Interviewer: The target is large ribosomal subunit protein bL9 from Pseudothermotoga lettingae: MKVVLLKDIPGIGKTGDMKEVKDGYARNFLIPRGLAKMATEGEIKRIRNEKILKEHKEDLTKKKSEEILKTLQKQIHKVPAKVGGGGKLFGALTSTNLSEILSKNSGVEIDKKWINMDKPLKETGLYDIEMRLPGGVRGTIKVEIVGEEKG

The starting binder is: STPAERFARREKARLRRLFKKILKTEGQLQAALDAGDRRRARRLKRRLRRLVRQLKRFVRENENTGVFTQEVLQMLREQIAYSENDVLAQ

In silico complex, binder last:
């Protein structure tokens, strides 16, 4: 029997949840004590439709993230940086700096939280940078830090 | 987390596991009774009696801990009564 919980019930769920429970438990304990009510056809349909809409929204989020990642993977993202001796940067390339460059290159705002960097980058070179986008989308992009003379 | 917060989490997890075992055992008991499986029903009744005793002890131990509201404790007492008076009495 599908019921809607009217109270939080340990081991079953929280107020408002729709749960499948044994008929006898519902009819002889939950319902008589006001702990649950039988789910109406309207409630079942509404919850089903809400689930479908949520899944559609999640699919759209994943598709957007996949498109962003594809766009970012189309190029090696060149980052000019001021260098000292041995290819060392005067500063470091952070996820904040990189997000700004990626946003410009993709035409979409890239959140720095999507960039998985354990440490800021301190040397010139070519790097594979892990991206973790909304919707569970993961991939790598190529970033090249190139030296420039202090002007 | 504090020691008090860790205790509360452990007691809530303990209750959740115990309550789930009771509901599962009651469902299995009803299935055994419906099938006429007298040996299985007797075993499940013994198991359910042990679980109900554990729930009674849990309620007693937690009456004054502050981890559970009186509303929750009263719900557990009602579950105990249901298990004893309706389920085990079959």
């Amino acid at each position: 029997m599908k019921v809607v919980l009217l109270k939080d019930i340990p081991g079953i769920g929280k107020t408002g949840d729709m749960k499948e429970v044994k008929d006898g438990y519902a009819r002889n304990f939950l319902i008589p004590r006001g702990l649950a009510k039988m789910a109406t056809e309207g409630e079942i349909k509404r919850i089903r439709n809400e689930k479908i809409l949520k899944e559609h929204k999640e699919d759209l989020t994943k598709k957007k993230s996949e498109e962003i990642l594809k766009t970012l993977q189309k190029q090696i993202h060149k980052v000019p940086a001021k260098v000292g001796g041995g290819g060392k940067l005067f500063g470091a390339l952070t996820s904040t700096n990189l997000s700004e460059i990626l946003s410009k290159n993709s035409g979409v705002e890239i959140d720095k939280k999507w960039i998985n960097m354990d440490k800021p980058l301190k040397e010139t070179g070519l790097y594979d940078i892990e991206m973790r986008l909304p919707g569970g989308v993961r991939g790598t992009i190529k970033v090249e830090i190139v030296g420039e003379e202090k002007g | 987390s504090t020691p008090a917060e860790r205790f509360a989490r452990r007691e809530k997890a303990r209750l959740r596991r115990l309550f789930k075992k009771i509901l599962k055992t009651e469902g299995q008991l009803q299935a055994a009774l419906d099938a006429g499986d007298r040996r299985r029903a007797r075993r499940l009744k013994r198991r359910l009696r042990r679980l109900v005793r554990q729930l009674k002890r849990f309620v007693r131990e937690n009456e004054n801990t502050g981890v559970f509201t009186q509303e929750v404790l009263q719900m557990l007492r009602e579950q105990i009564a249901y298990s004893e008076n309706d389920v085990l009495a079959q």

Designer: All the structures and outcomes here are computed predictions, not measurements.

Interviewer: What happens when the binder takes R to L at position 16 and M to A at position 75?

Designer: R16 grazes the target's G11, while M75, in helix 3, rests against target I9 and L35. Predicted affinity falls, and the mutant has no reliable placement. Alanine may leave that hydrophobic pair uncovered, though either mutation could be responsible.

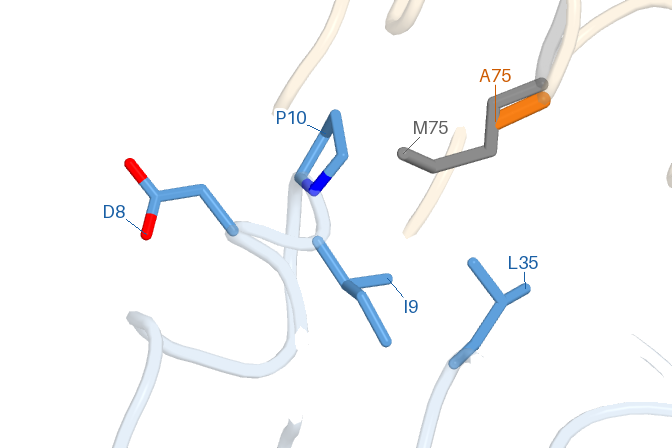
M to A at position 75, overlaid on the earlier pose near target D8, I9, P10 and L35, with the old side chain gray, the new orange and the target blue. Each close-up shows one of several predicted models, with close polar atoms joined by dashes; the description keeps to bonds found in a majority of the models.

Interviewer: How about L to M at position 15, L to W at position 23 and Y to I at position 82?

Designer: L15 meets target P10, L23 meets target I12 and Y25, and Y82 lies against target Y25, N28 and F29. This mutant underperforms in silico, with its pose uncertain. Crowding at 23 or losing the aromatic ring at 82 might explain it.

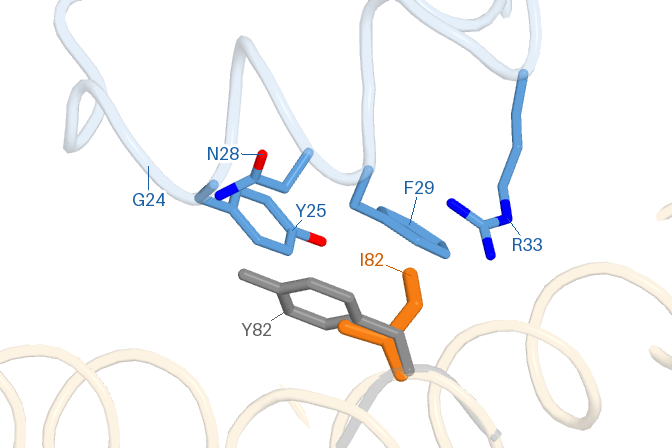
Y to I at position 82, overlaid on the earlier pose beside target G24, Y25, N28, F29 and R33.

Interviewer: And Q to H at position 79 alone?

Designer: Q79 hydrogen-bonds to target Y25 and touches F29. The mutation is predicted to weaken binding. No dependable pose emerges, but a rigid histidine ring may be unable to reproduce the flexible amide's hydrogen bond.

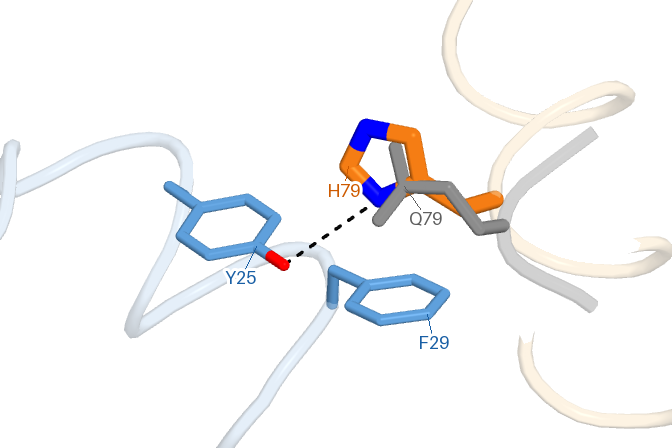
Q to H at position 79, with target Y25 and F29.

Interviewer: What about L to I at position 15 with V to Q at position 72?

Designer: L15 sits on target P10, and V72 has no consistent partner. Predicted affinity rises sharply, so this becomes the template, the design that receives further mutations. I15 covers target P10 and G11, and binder Q72 and F68 both reach P10. Binder F19 shifts from target I9 and P10 toward G11, while M75 gains target K7 and L23 loses target I12. The target loop seems to reseat, though this pair cannot show which mutation drives that.

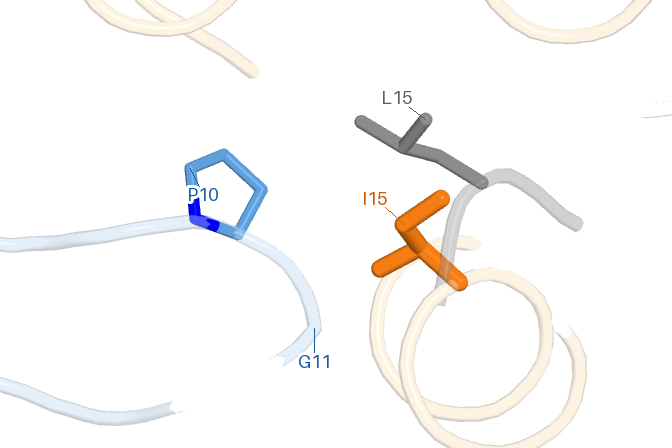
L to I at position 15, with target P10 and G11.

Interviewer: Take I to W at position 15, F to S at position 19 and E to W at position 26.

Designer: In helix 1, I15 and F19 together cover target P10 through I12, and E26 brushes target Y25. The set is predicted to destabilize the complex severely, leaving no trustworthy pose. Adding bulk at 15 while removing it at 19 plausibly spoils the fit around the loop.

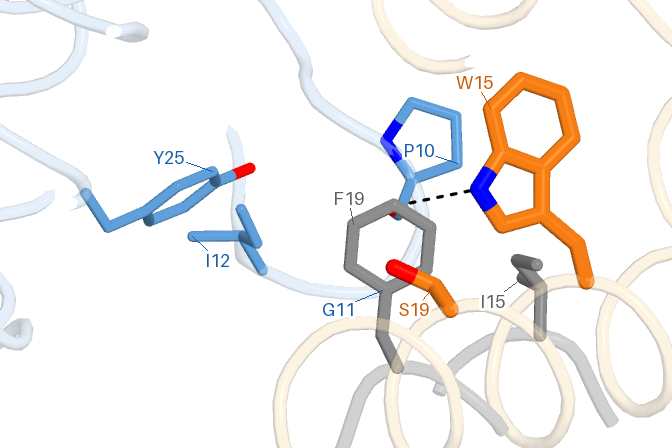
I to W at position 15 and F to S at position 19, with target P10, G11, I12 and Y25.

Interviewer: What of I to A at position 15, R to K at position 16 and E to M at position 78?

Designer: I15 contacts target P10 and G11, R16 skims G11, and E78 leans on target F29. The mutant underperforms in silico. K16 settles on target G11 and M78 spreads over target F29, R33 and L35, but A15 hardly reaches the loop and binder M75 loses target I9. Those losses may outweigh the gains.

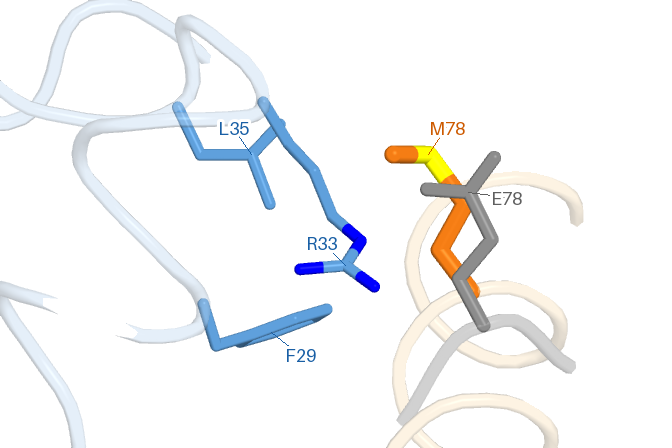
E to M at position 78, with target F29, R33 and L35.

Interviewer: And F to W at position 68, Q to F at position 72 and E to I at position 78?

Designer: F68, in a binder loop, shares target P10 with Q72, while E78 touches target F29. Predicted affinity falls steeply. The placement is unresolved, so crowding of the proline by two enlarged side chains is only a guess.

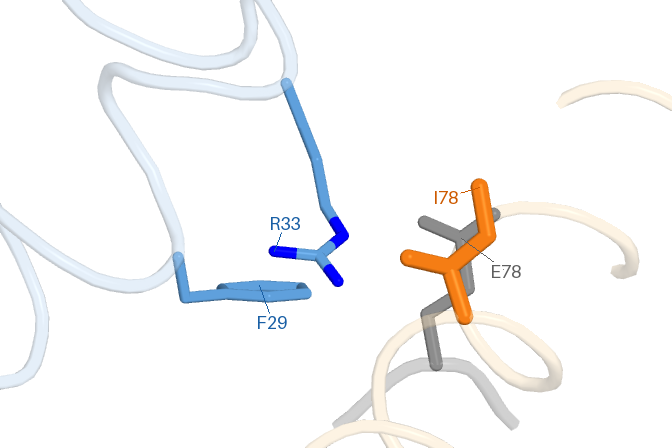
E to I at position 78, with target F29 and R33.

Interviewer: What does L to I at position 23 do?

Designer: L23 rests on target Y25. The swap is predicted to weaken binding greatly. I23 still touches Y25, so the contacts don't explain it. Isoleucine branches closer to the backbone and may suit this helical site less well.

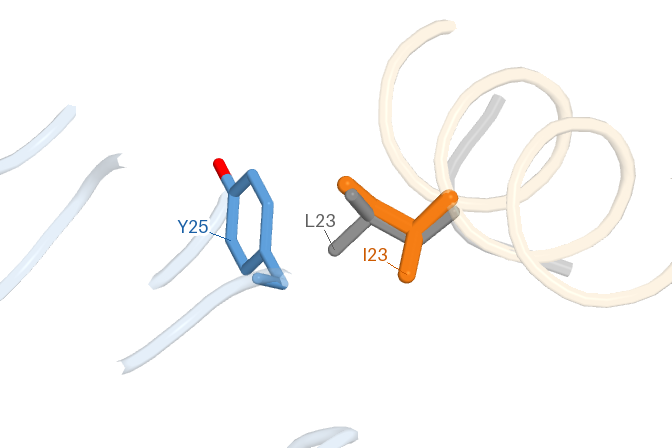
L to I at position 23, with target Y25.

Interviewer: And E to D at position 78?

Designer: E78 lies against target F29. This mutant outperforms in silico and becomes the template. D78 keeps the same partner, leaving the cause unclear. Perhaps the shorter side chain fits more comfortably beside the ring while retaining its charge.

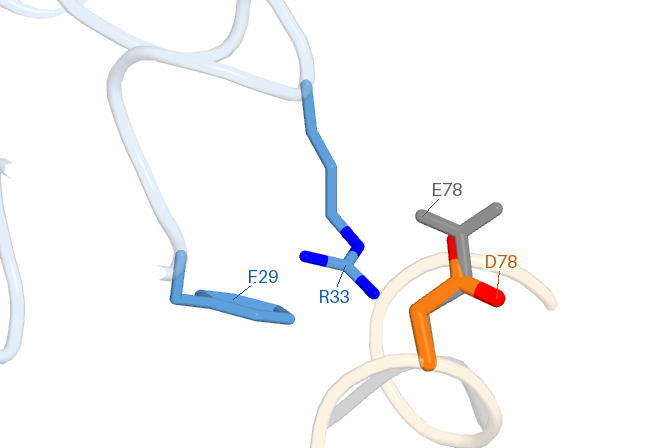
E to D at position 78, with target F29 and R33.

Interviewer: How do G to E at position 27 and Q to Y at position 72 fare?

Designer: G27 scarcely reaches target K22, and Q72 sits on target P10. Predicted affinity falls a long way, even though E27 forms a salt bridge with K22 and Y72 keeps P10. Binder I15 loses target G11, and F19 slides from target G11 and I12 back to I9 and P10. A new salt bridge apparently cannot compensate for a shifted loop.

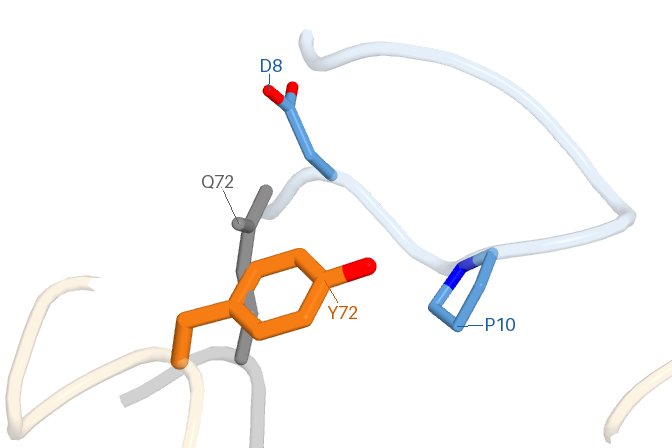
Q to Y at position 72, with target D8 and P10.

Interviewer: Consider I to A at position 15, R to K at position 16 and F to I at position 19.

Designer: All three template residues touch target G11, with I15 also on target P10 and F19 on target I12. Predicted affinity is about level, and the template stays. A15 and K16 only brush G11, I19 keeps both partners, and binder M75 gains P10. Those contacts may offset the thinner cover at 15.

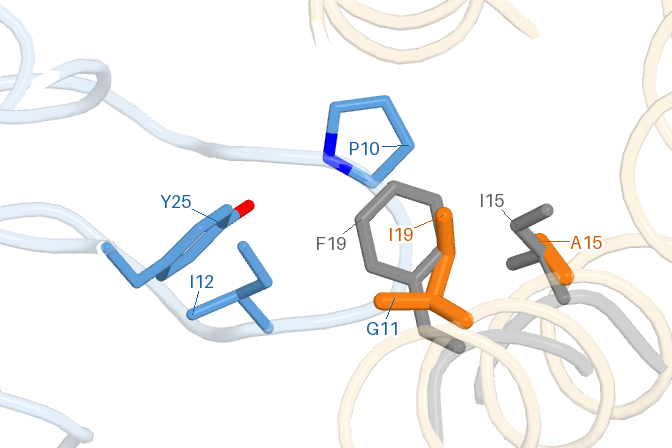
F to I at position 19 and I to A at position 15, with target P10, G11, I12 and Y25.

Interviewer: What about Q to V at position 72 by itself?

Designer: Q72 presses on target P10. Restoring valine is predicted to destabilize the complex greatly. V72 hardly meets P10, binder F68 loses it, I15 loses target G11 and M75 loses target K7. Binder F19 returns to target I9 and P10. This resembles the starting arrangement, suggesting that glutamine supplies much of the earlier paired gain by setting how the loop sits.

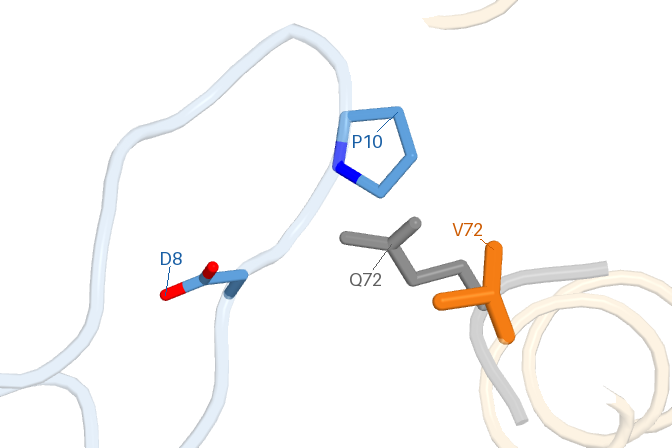
Q to V at position 72, with target D8 and P10.

Interviewer: And Q to W at position 30, M to I at position 75 and Y to W at position 82?

Designer: Q30 has no regular partner, M75 touches target K7, I9 and L35, and Y82 covers target Y25, N28 and F29. The mutant roughly ties in silico and isn't kept. W30 stays unengaged, I75 retains I9 and L35, W82 keeps tyrosine's partners, and binder L23 gains target I12. Similar chemistry seems to do a similar job.

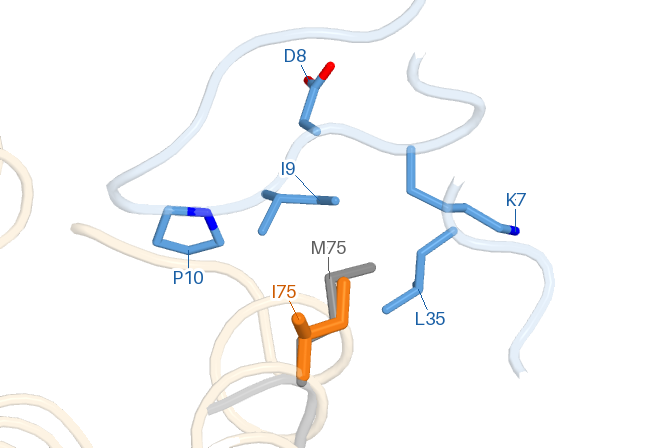
M to I at position 75, with target K7, D8, I9, P10 and L35.

Interviewer: What follows from I to Y at position 15?

Designer: I15 lies over target P10 and G11. Predicted affinity falls sharply. Y15 keeps both and adds a hydrogen bond to the P10 backbone, but binder M75 loses target L35. The large ring may push the binder away from its seat elsewhere.

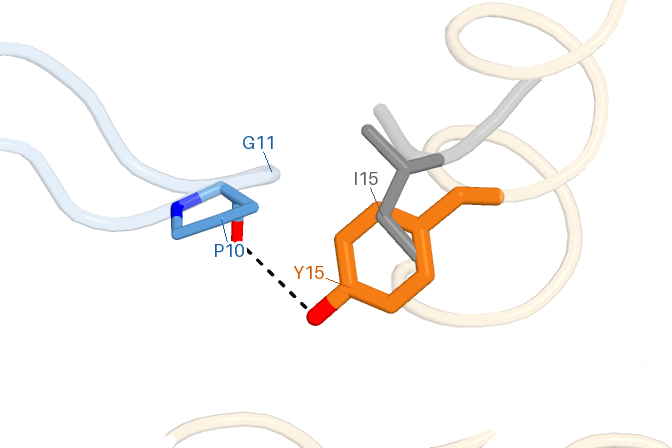
I to Y at position 15, with target P10 and G11.

Interviewer: How about F to M at position 19, F to Y at position 68 and M to I at position 75?

Designer: F19 meets target G11 and I12, F68 meets target P10, and M75 meets target K7, I9 and L35. Together the mutations are predicted to stabilize the complex, and all enter the template. Those contacts persist except between I75 and K7, and binder L23 gains target I12. The hydrophobic fit may be closer, but no single mutation can take the credit.

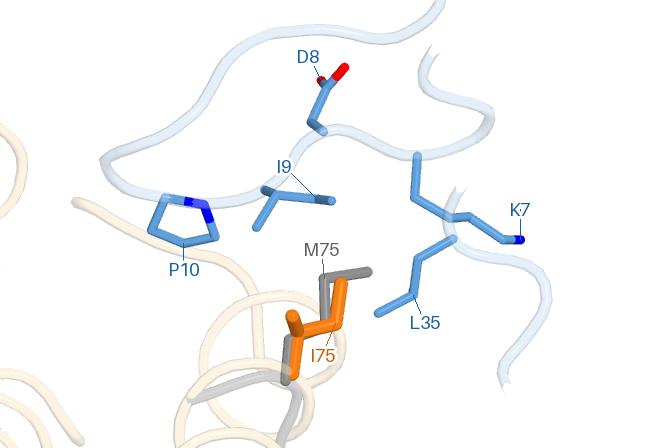
M to I at position 75, beside target K7, D8, I9, P10 and L35.

Interviewer: Take I to V at position 15, Q to Y at position 72 and Q to V at position 79.

Designer: I15 covers target P10 and G11, Q72 touches P10, and Q79 contacts target F29 and hydrogen-bonds to Y25. The mutant underperforms heavily in silico. V79 retains only F29, V15 just grazes P10, and Y72 stays on P10 as binder Y68 leaves it. Binder M19 moves from target G11 and I12 to P10. Both the missing hydrogen bond and the displaced loop could contribute.

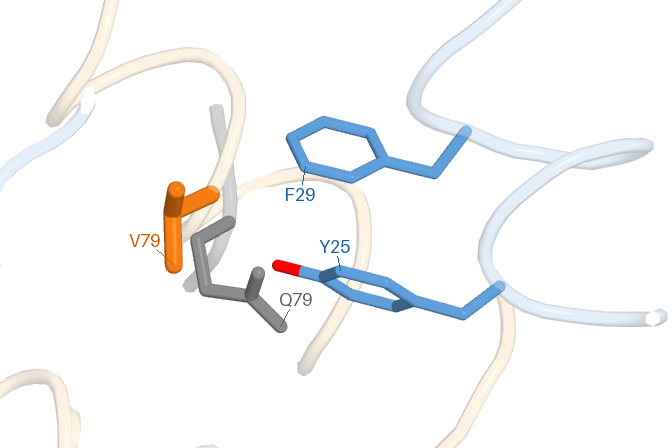
Q to V at position 79, with target Y25 and F29.

Interviewer: And Q to S at position 72?

Designer: Q72 rests against target P10. Predicted affinity is essentially unchanged, so glutamine stays. S72 holds the same contact. Since serine serves where valine doesn't, polarity or lack of branching near the backbone may matter more than length.

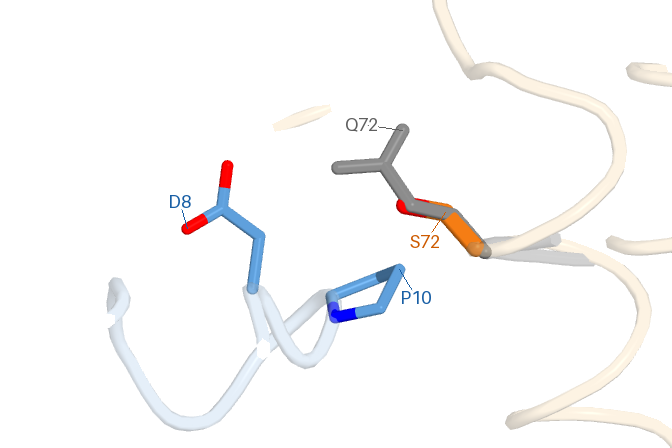
Q to S at position 72, with target D8 and P10.

Interviewer: What of Y to D at position 68, E to Q at position 71 and D to L at position 78?

Designer: Y68 touches target P10, E71 forms a salt bridge with target K7, and D78 meets target F29. The combination is predicted to weaken binding. D68 and Q71 only skim their partners, although L78 adds target R33 and binder I75 gains K7. Losing the ring and the charge pair probably costs more than those contacts return.

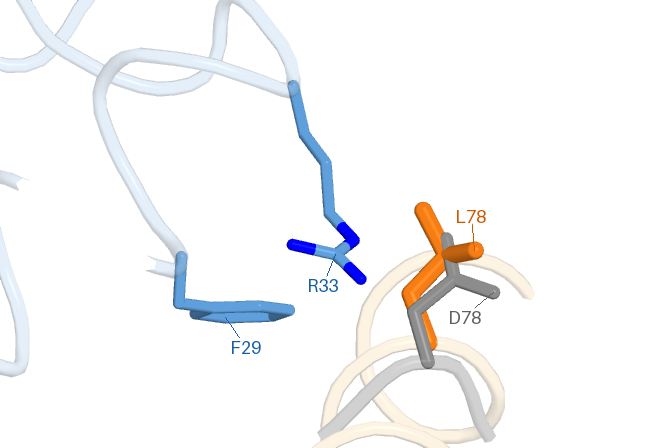
D to L at position 78, with target F29 and R33.

Interviewer: Which design comes out best overall?

Designer: The template carrying I15, M19, Y68, Q72, I75 and D78, which far outperforms the start in silico and has a confidently predicted interface: STPAERFARREKARIRRLMKKILKTEGQLQAALDAGDRRRARRLKRRLRRLVRQLKRFVRENENTGVYTQEQLQILRDQIAYSENDVLAQ

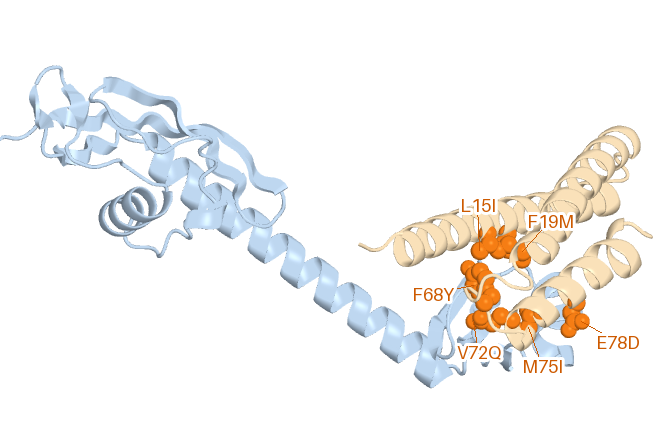
The whole final complex, with the target pale blue, the binder pale orange and side chains that differ from the start as orange spheres.

Interviewer: So what does this target want from a binder?

Designer: The predictions favor a close fit around the target loop from K7 to I12. That means medium hydrophobic side chains at binder positions 15, 19 and 75, an aromatic ring at 68, and glutamine or serine at 72 against target P10. Glutamate at 71 pairs with target K7, though its contribution is never isolated.

Along the target helix bearing Y25, N28 and F29, they favor binder leucine at 23, aspartate at 78, hydrogen-bonding glutamine at 79, and tyrosine or perhaps tryptophan at 82.

They disfavor tyrosine at 15, isoleucine at 23, valine at 72 and histidine at 79. Aromatics at 72 and hydrophobic residues at 78 are also suspect, although they appear only alongside other mutations. An extra hydrogen bond or salt bridge brings no predicted gain here when the surrounding packing slips.